Researcher: The target is ferrous iron transport protein A, from a bacterium: MVIENKDLKSDSKPRTVAEMGCGECATICKLSGEHLGQNSPCIKLLELGFTPGQLVTIIAKSPFQDPVAVCVRGTVIALRKQEAECIQV

The starting nanobody, numbered sequentially along its chain, is: EVQLLESGGGLVQPGGSLRLSCAASGRTSSIGIMGWFRQAPGKGREFVATIYWSDGSTYYGDSVKGRFTISRDNSKNTAYLQMNSLRAEDTAVYYCAAEALRKIPGGYYPLGSYWGQGTQVTVSS

Co-folded model of the target and the binder:
Amino acid sequence: MVIENKDLKSDSKPRTVAEMGCGECATICKLSGEHLGQNSPCIKLLELGFTPGQLVTIIAKSPFQDPVAVCVRGTVIALRKQEAECIQV
Amino acid sequence: EVQLLESGGGLVQPGGSLRLSCAASGRTSSIGIMGWFRQAPGKGREFVATIYWSDGSTYYGDSVKGRFTISRDNSKNTAYLQMNSLRAEDTAVYYCAAEALRKIPGGYYPLGSYWGQGTQVTVSS
């Protein structure tokens, strides 16, 4: 099953890894760091394996919604909320 | 394990102030986040405030931003919530929560959370 990768989702704000619940899996659409300006972690995230088309699964999530641990490419990687907000799904 | 003990709740008039404390004891060395949630009667648990041990950064729920301040005393493993300009809508049971963390690639893995028994805050109208 291939999920269509469009910039236009439903609402005025694209869904990101930050909104995903524990155990949820989704396909990465793109990375965008505009909400962080020049401090964007997008290059770091790409190097860690968060690339368009890649599956990402939420492994553990703090009740404070930060941090979150995700599985990507078979590796568990921790994300802060601001980093997770850069990964559109 | 980790035990959390809240104190400082009580009855206060609108516009008044209270200071809550949450003391952590037990195996506290892995605790990397402390904070507060609240639950009013008939409502779900609402995020109030959090503080990170690693860098001291703080975050607030929209309904309390500007009125509440979270702080910590690392030597006592204690978080404090200063609540100012209290309103009737702030009436709730306030729960301290803590998250144990472990270092992994990219940051910290949330190992599990601990919760206090809750302390009642009542703002009388």

Where do they meet?

Modeller: Mainly at the target's loop from Ser62 to Pro67 and the neighbouring strands. The binder's Ile33, Phe37, Phe47, Thr50 and Ala97 surround the target's Phe64, while CDR3 extends along the target's Val76 to Ala78. All structures and binding effects here are computed, with none measured.

Researcher: Is G35N bad news for binding?

Modeller: Yes, predicted binding suffers badly. Gly35 in the binder's CDR1 just grazes the target's Phe64, and with asparagine there is no reliable pose. The added side chain probably takes space the ring needs.

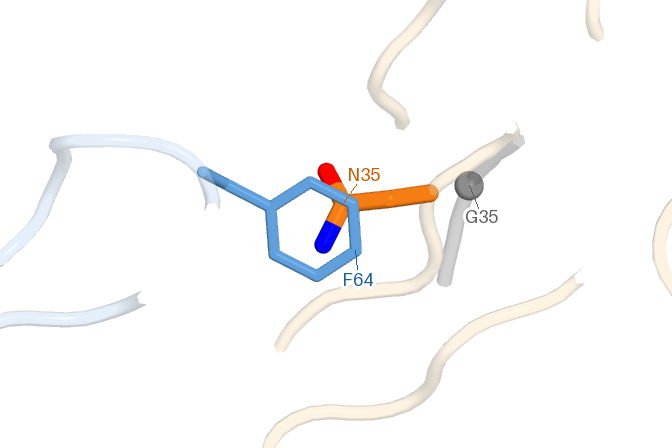
G35N laid onto the earlier pose beside target Phe64, with the old residue gray, the new orange and the target blue. Each close-up shows one of several predicted models, with close polar atoms joined by dashes; a bond that most other predictions lack is treated as absent in the text.

Researcher: Is the variant with Y52S, P105S and Y109R a stronger binder?

Modeller: No, it is predicted to be far weaker. Originally, CDR2's Tyr52 hydrogen-bonds to the target's Asp66. In CDR3, Pro105 makes a backbone hydrogen bond with target Ala78, and Tyr109 covers target Ile59, Ala60, Ala69 and Val76. The variant has no convincing pose. Arginine seems ill suited to that nonpolar patch, but the blame can't be divided.

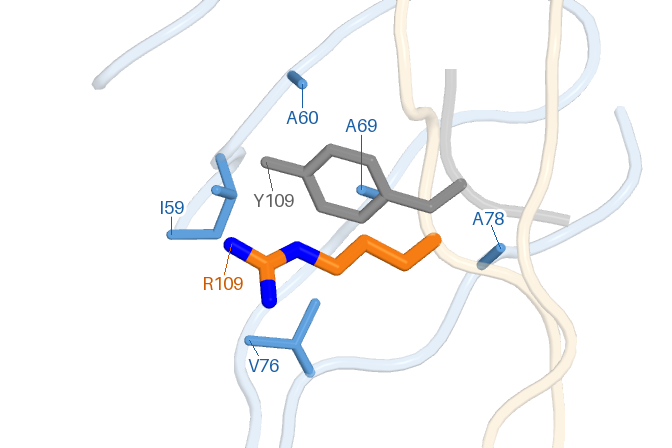
Y109R with target Ile59, Ala60, Ala69, Val76 and Ala78.

Researcher: How would Y52E change the interaction?

Modeller: It would weaken it greatly, by prediction. The binder's tyrosine lies against the target's Asp66 and Arg80, whereas glutamate yields no dependable pose. Losing the ring and placing a negative charge near that aspartate may both hurt.

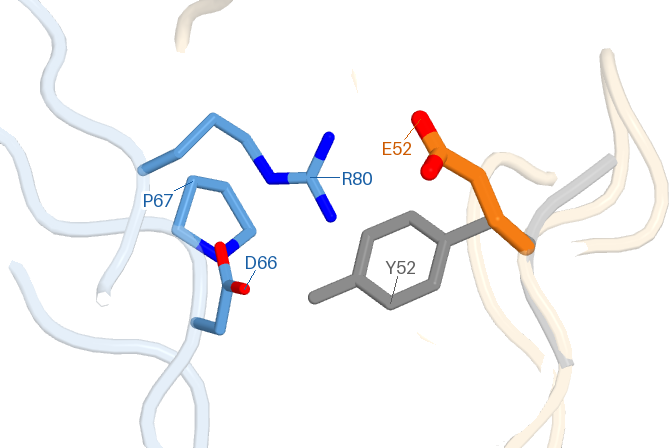
Y52E laid onto the earlier pose, with target Asp66, Pro67 and Arg80.

Researcher: Does S113T give better affinity than the best design so far?

Modeller: Yes, better predicted affinity, so it is carried forward. Either side chain at this CDR3 position rests on the target's Pro63, and threonine's extra methyl may fit the ring more snugly. Elsewhere, binder Asp55 gains a salt bridge to target Arg80 and binder Glu99 leaves target Phe64, so the cause is uncertain.

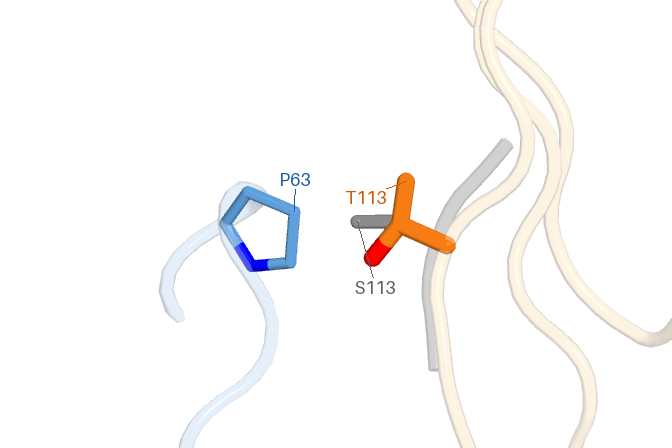
S113T beside target Pro63.

Researcher: With Thr113 in place, is G35N bad news?

Modeller: Yes, predicted binding again drops steeply. Glycine's light touch on the target's Phe64 gives way to no credible pose, consistent with a lack of room.

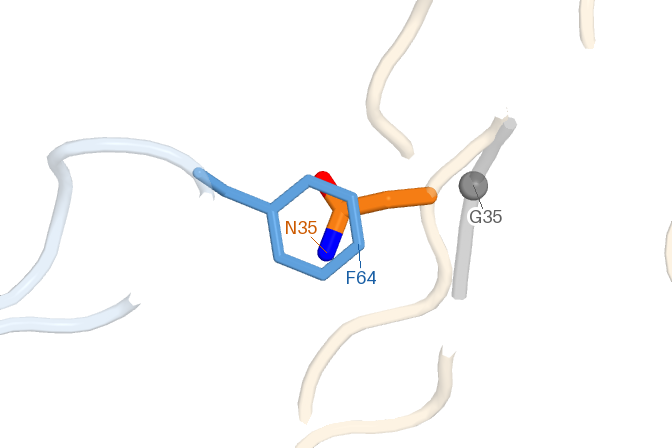
G35N laid onto the earlier pose, next to target Phe64.

Researcher: Is the P110Q variant a stronger binder?

Modeller: No, it is expected to be much weaker. Pro110 in the binder's CDR3 nestles against the target's Ala60, Lys61, Ser62 and Pro67. Glutamine leaves the pose unresolved, perhaps because proline both fits compactly and stiffens the loop.

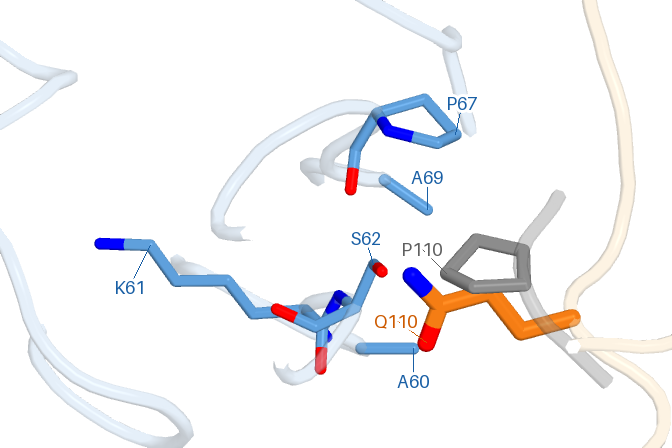
P110Q laid onto the earlier pose, with target Ala60, Lys61, Ser62, Pro67 and Ala69.

Researcher: What would P110M do to the interaction?

Modeller: It would sharply weaken the modelled interaction. Methionine is nonpolar, yet it too gives no trustworthy pose in place of proline's packing. That suggests shape or rigidity matters here beyond hydrophobicity.

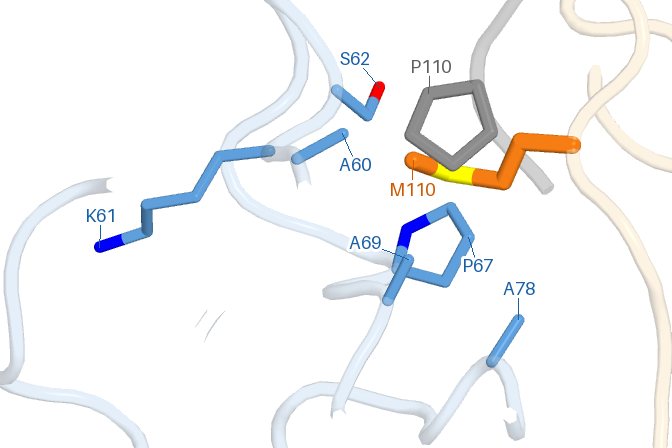
P110M with target Ala60, Lys61, Ser62, Pro67, Ala69 and Ala78.

Researcher: Do E99R, P105I and Y108F together improve affinity over the best design so far?

Modeller: No, computed affinity is far poorer. All are in CDR3, where Glu99 touches the target's Ser62, Pro105 bonds to target Ala78, and Tyr108 skims target Pro67 and Ala78. No clear pose remains. Reversing a charge near the target's Lys61 could be costly, but no substitution is isolated.

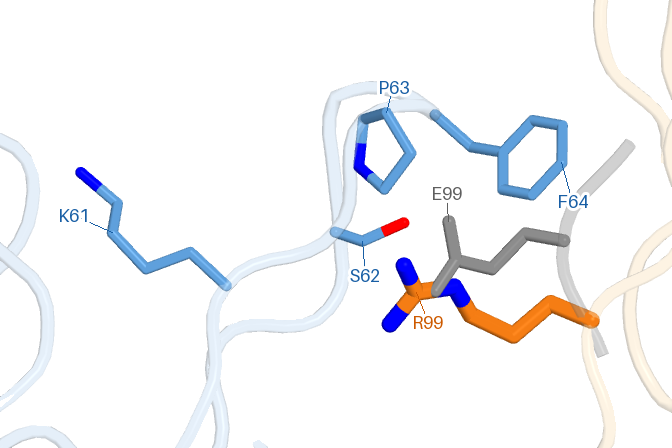
E99R with target Lys61, Ser62, Pro63 and Phe64.

Researcher: Is Y52S on its own bad news?

Modeller: Yes, predicted binding suffers. The binder's tyrosine packs against the target's Asp66 and Arg80 and hydrogen-bonds to the Asp66 backbone. Serine, apparently too short, makes no lasting contact. Binder Asp55 also loses its salt bridge, although Glu99 returns to target Phe64.

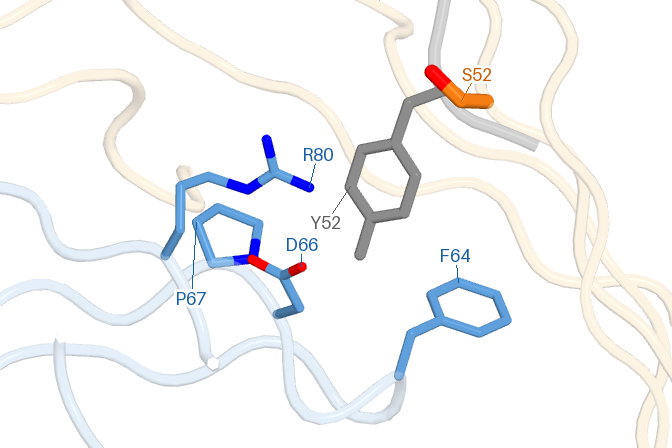
Y52S with target Phe64, Asp66, Pro67 and Arg80.

Researcher: Does T50E make a stronger binder?

Modeller: Yes, far stronger in the prediction, and it becomes the best design so far. This CDR2 position keeps its packing on the target's Phe64, and the longer glutamate adds a hydrogen bond to the backbone of target Gln65. The binder's Phe47 and Tyr59 now meet Gln65 too, and its Tyr52 hydrogen-bonds to target Arg80. These gains appear to outweigh the like charge of nearby target Asp66 and the loss of Tyr52's backbone bond and Asp55's salt bridge.

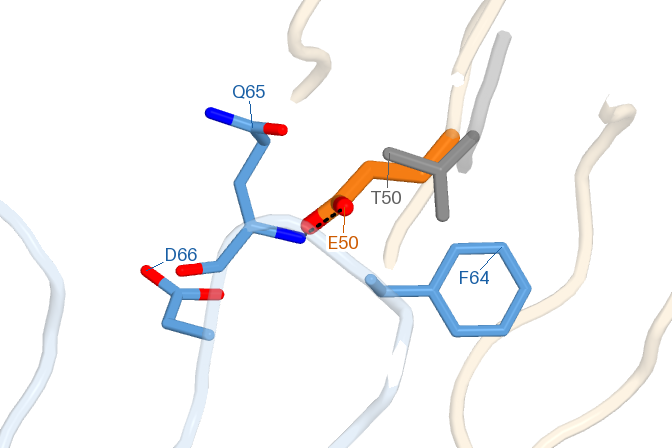
T50E with target Phe64, Gln65 and Asp66.

Researcher: How would Y52S affect the interaction alongside Glu50?

Modeller: It is predicted to weaken it. Tyrosine here hydrogen-bonds to the target's Asp66 and Arg80, while serine holds neither. Binder Asp55 regains its salt bridge, but binder Phe47 and Pro110 lose some packing, so the large ring may also steady the wider interface.

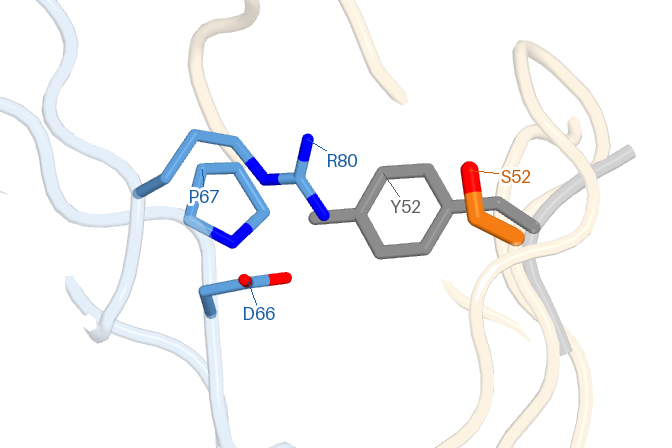
Y52S with target Asp66, Pro67 and Arg80.

Researcher: Does G106D offer better affinity than the best design so far?

Modeller: No, about equal predicted affinity, and it isn't kept. Gly106 in CDR3 only brushes the target. Aspartate lies against target Ile77 and takes over the backbone bond to target Ala78 from binder Pro105. Binder Asp55 gains its salt bridge while Ile104 loses contact with Ala78, which looks like an even trade.

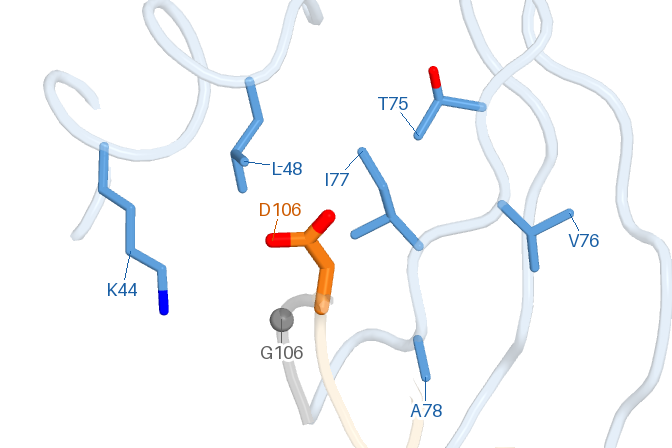
G106D with target Lys44, Leu48, Thr75, Val76, Ile77 and Ala78.

Researcher: Is P105Q bad news for binding?

Modeller: No, the prediction is neutral, so proline stays. Glutamine preserves the backbone bond to the target's Ala78 and adds packing on target Leu48 and Ile77, without evident benefit. A bond between backbones can plausibly tolerate different side chains.

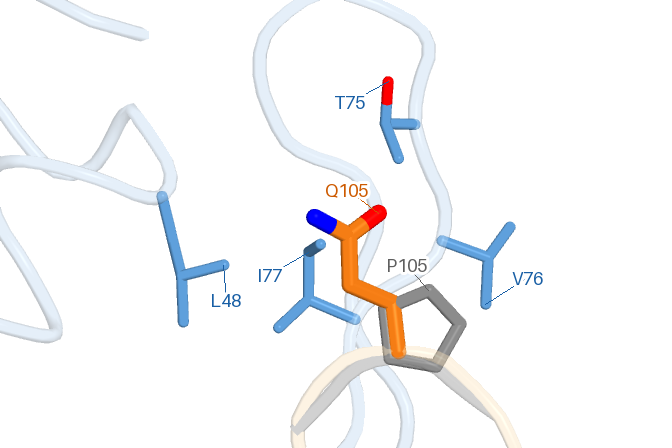
P105Q with target Leu48, Thr75, Val76 and Ile77.

Researcher: Is the A98I variant a stronger binder?

Modeller: No, it is computed to be far weaker. Both residues at this CDR3 position hardly reach the target's Phe64, so direct contact doesn't explain it. The bulkier isoleucine may reshape the loop: binder Glu99 shifts from target Ser62 to Pro67, binder Leu101 leaves Pro67, and binder Tyr59 leaves target Gln65.

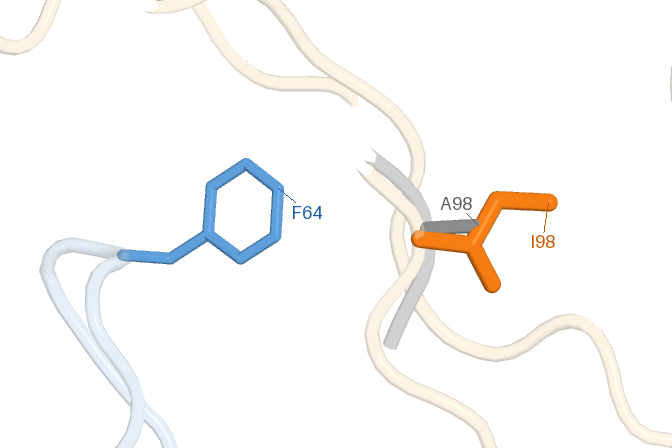
A98I near target Phe64, with the old binder laid onto the new pose.

Researcher: How would Y52W, Y59G and G106D together change the interaction?

Modeller: They would strengthen it, according to the prediction, and all are carried forward. Trp52 keeps a hydrogen bond to the target's Asp66 and loses the one to Arg80, but packs on both and extends to Pro67. Gly59 in CDR2 gives up tyrosine's packing on target Gln65 and Asp66, while binder Tyr60 gains a backbone hydrogen bond to Gln65. Asp106 again takes over the bond to target Ala78, and binder Asp55 pairs with Arg80. G106D alone is neutral, so the CDR2 substitutions probably contribute, though neither can be singled out.

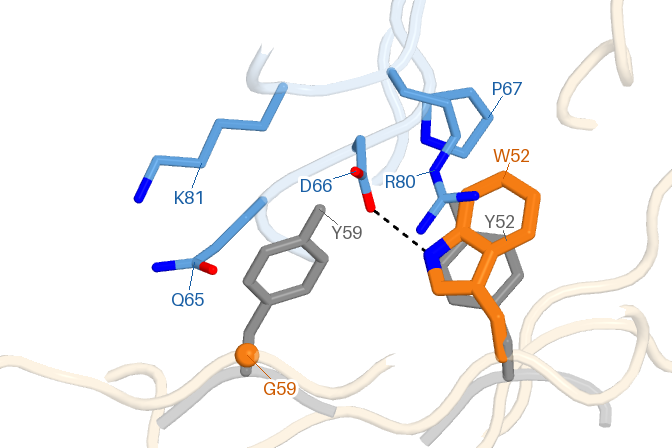
Y52W and Y59G with target Gln65, Asp66, Pro67, Arg80 and Lys81.

Researcher: Do E50Q, W52K and Y109I give better affinity than the best design so far?

Modeller: No, much poorer predicted affinity. Gln50 retains glutamate's backbone bond to the target's Gln65. Lys52 forms a salt bridge with target Asp66 but loses tryptophan's packing, and binder Asp55 and Ser57 release target Arg80. Ile109 keeps target Ala69 but loses Ala60 and Val76. Removing the aromatic surfaces is a plausible cause, though the effects aren't separable.

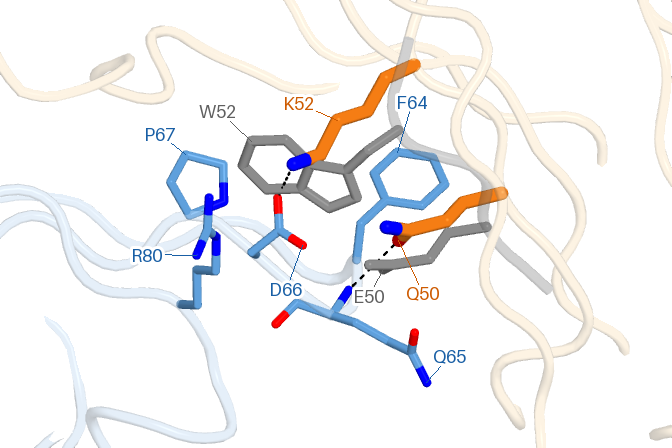
E50Q and W52K with target Phe64, Gln65, Asp66, Pro67 and Arg80.

Researcher: Is A97W bad news for binding?

Modeller: Yes, predicted binding suffers severely. Ala97, at the base of CDR3, sits against the target's Phe64. Tryptophan gives no reliable pose, probably because it fills that ring's pocket.

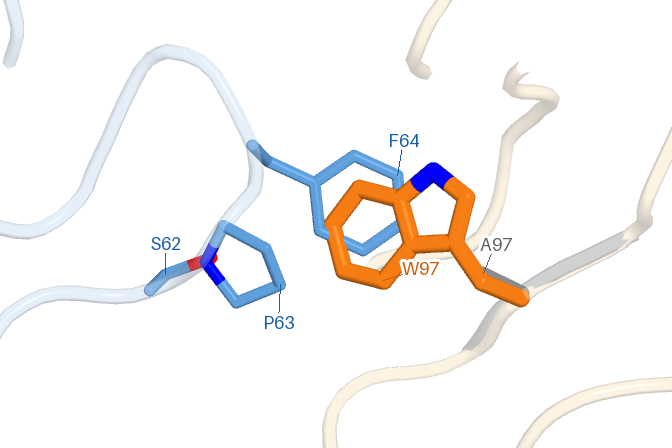
A97W laid onto the earlier pose, with target Ser62, Pro63 and Phe64.

Researcher: Which design is best overall?

Modeller: The one carrying T50E, Y52W, Y59G, G106D and S113T, predicted with a confident interface to bind far better than the start: EVQLLESGGGLVQPGGSLRLSCAASGRTSSIGIMGWFRQAPGKGREFVAEIWWSDGSTGYGDSVKGRFTISRDNSKNTAYLQMNSLRAEDTAVYYCAAEALRKIPDGYYPLGTYWGQGTQVTVSS

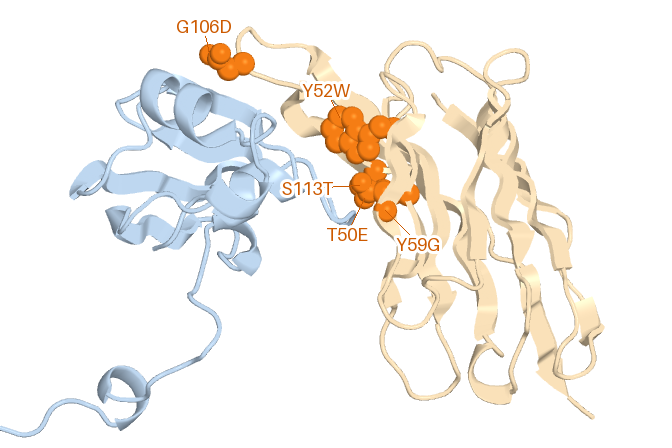
The final complex, with the target pale blue, the binder pale orange and the substituted side chains as orange spheres.

Researcher: What does this target want from a binder?

Modeller: The predictions favor an open pocket for the target's Phe64, lined by binder Ile33, Phe37 and Phe47, with small residues at 35, 97 and 98. They favor glutamate at binder position 50, reaching the target's Gln65 backbone, and a large aromatic at 52 against target Asp66 and Arg80. In CDR3, they favor proline at 110, threonine at 113 against target Pro63, and, less certainly, tyrosine at 109 over the nonpolar patch. Binder positions 105 and 106 seem more tolerant, provided a backbone bond to target Ala78 persists. They disfavor crowding the pocket, replacing Pro110 with a long flexible side chain, and putting a small or charged residue at 52.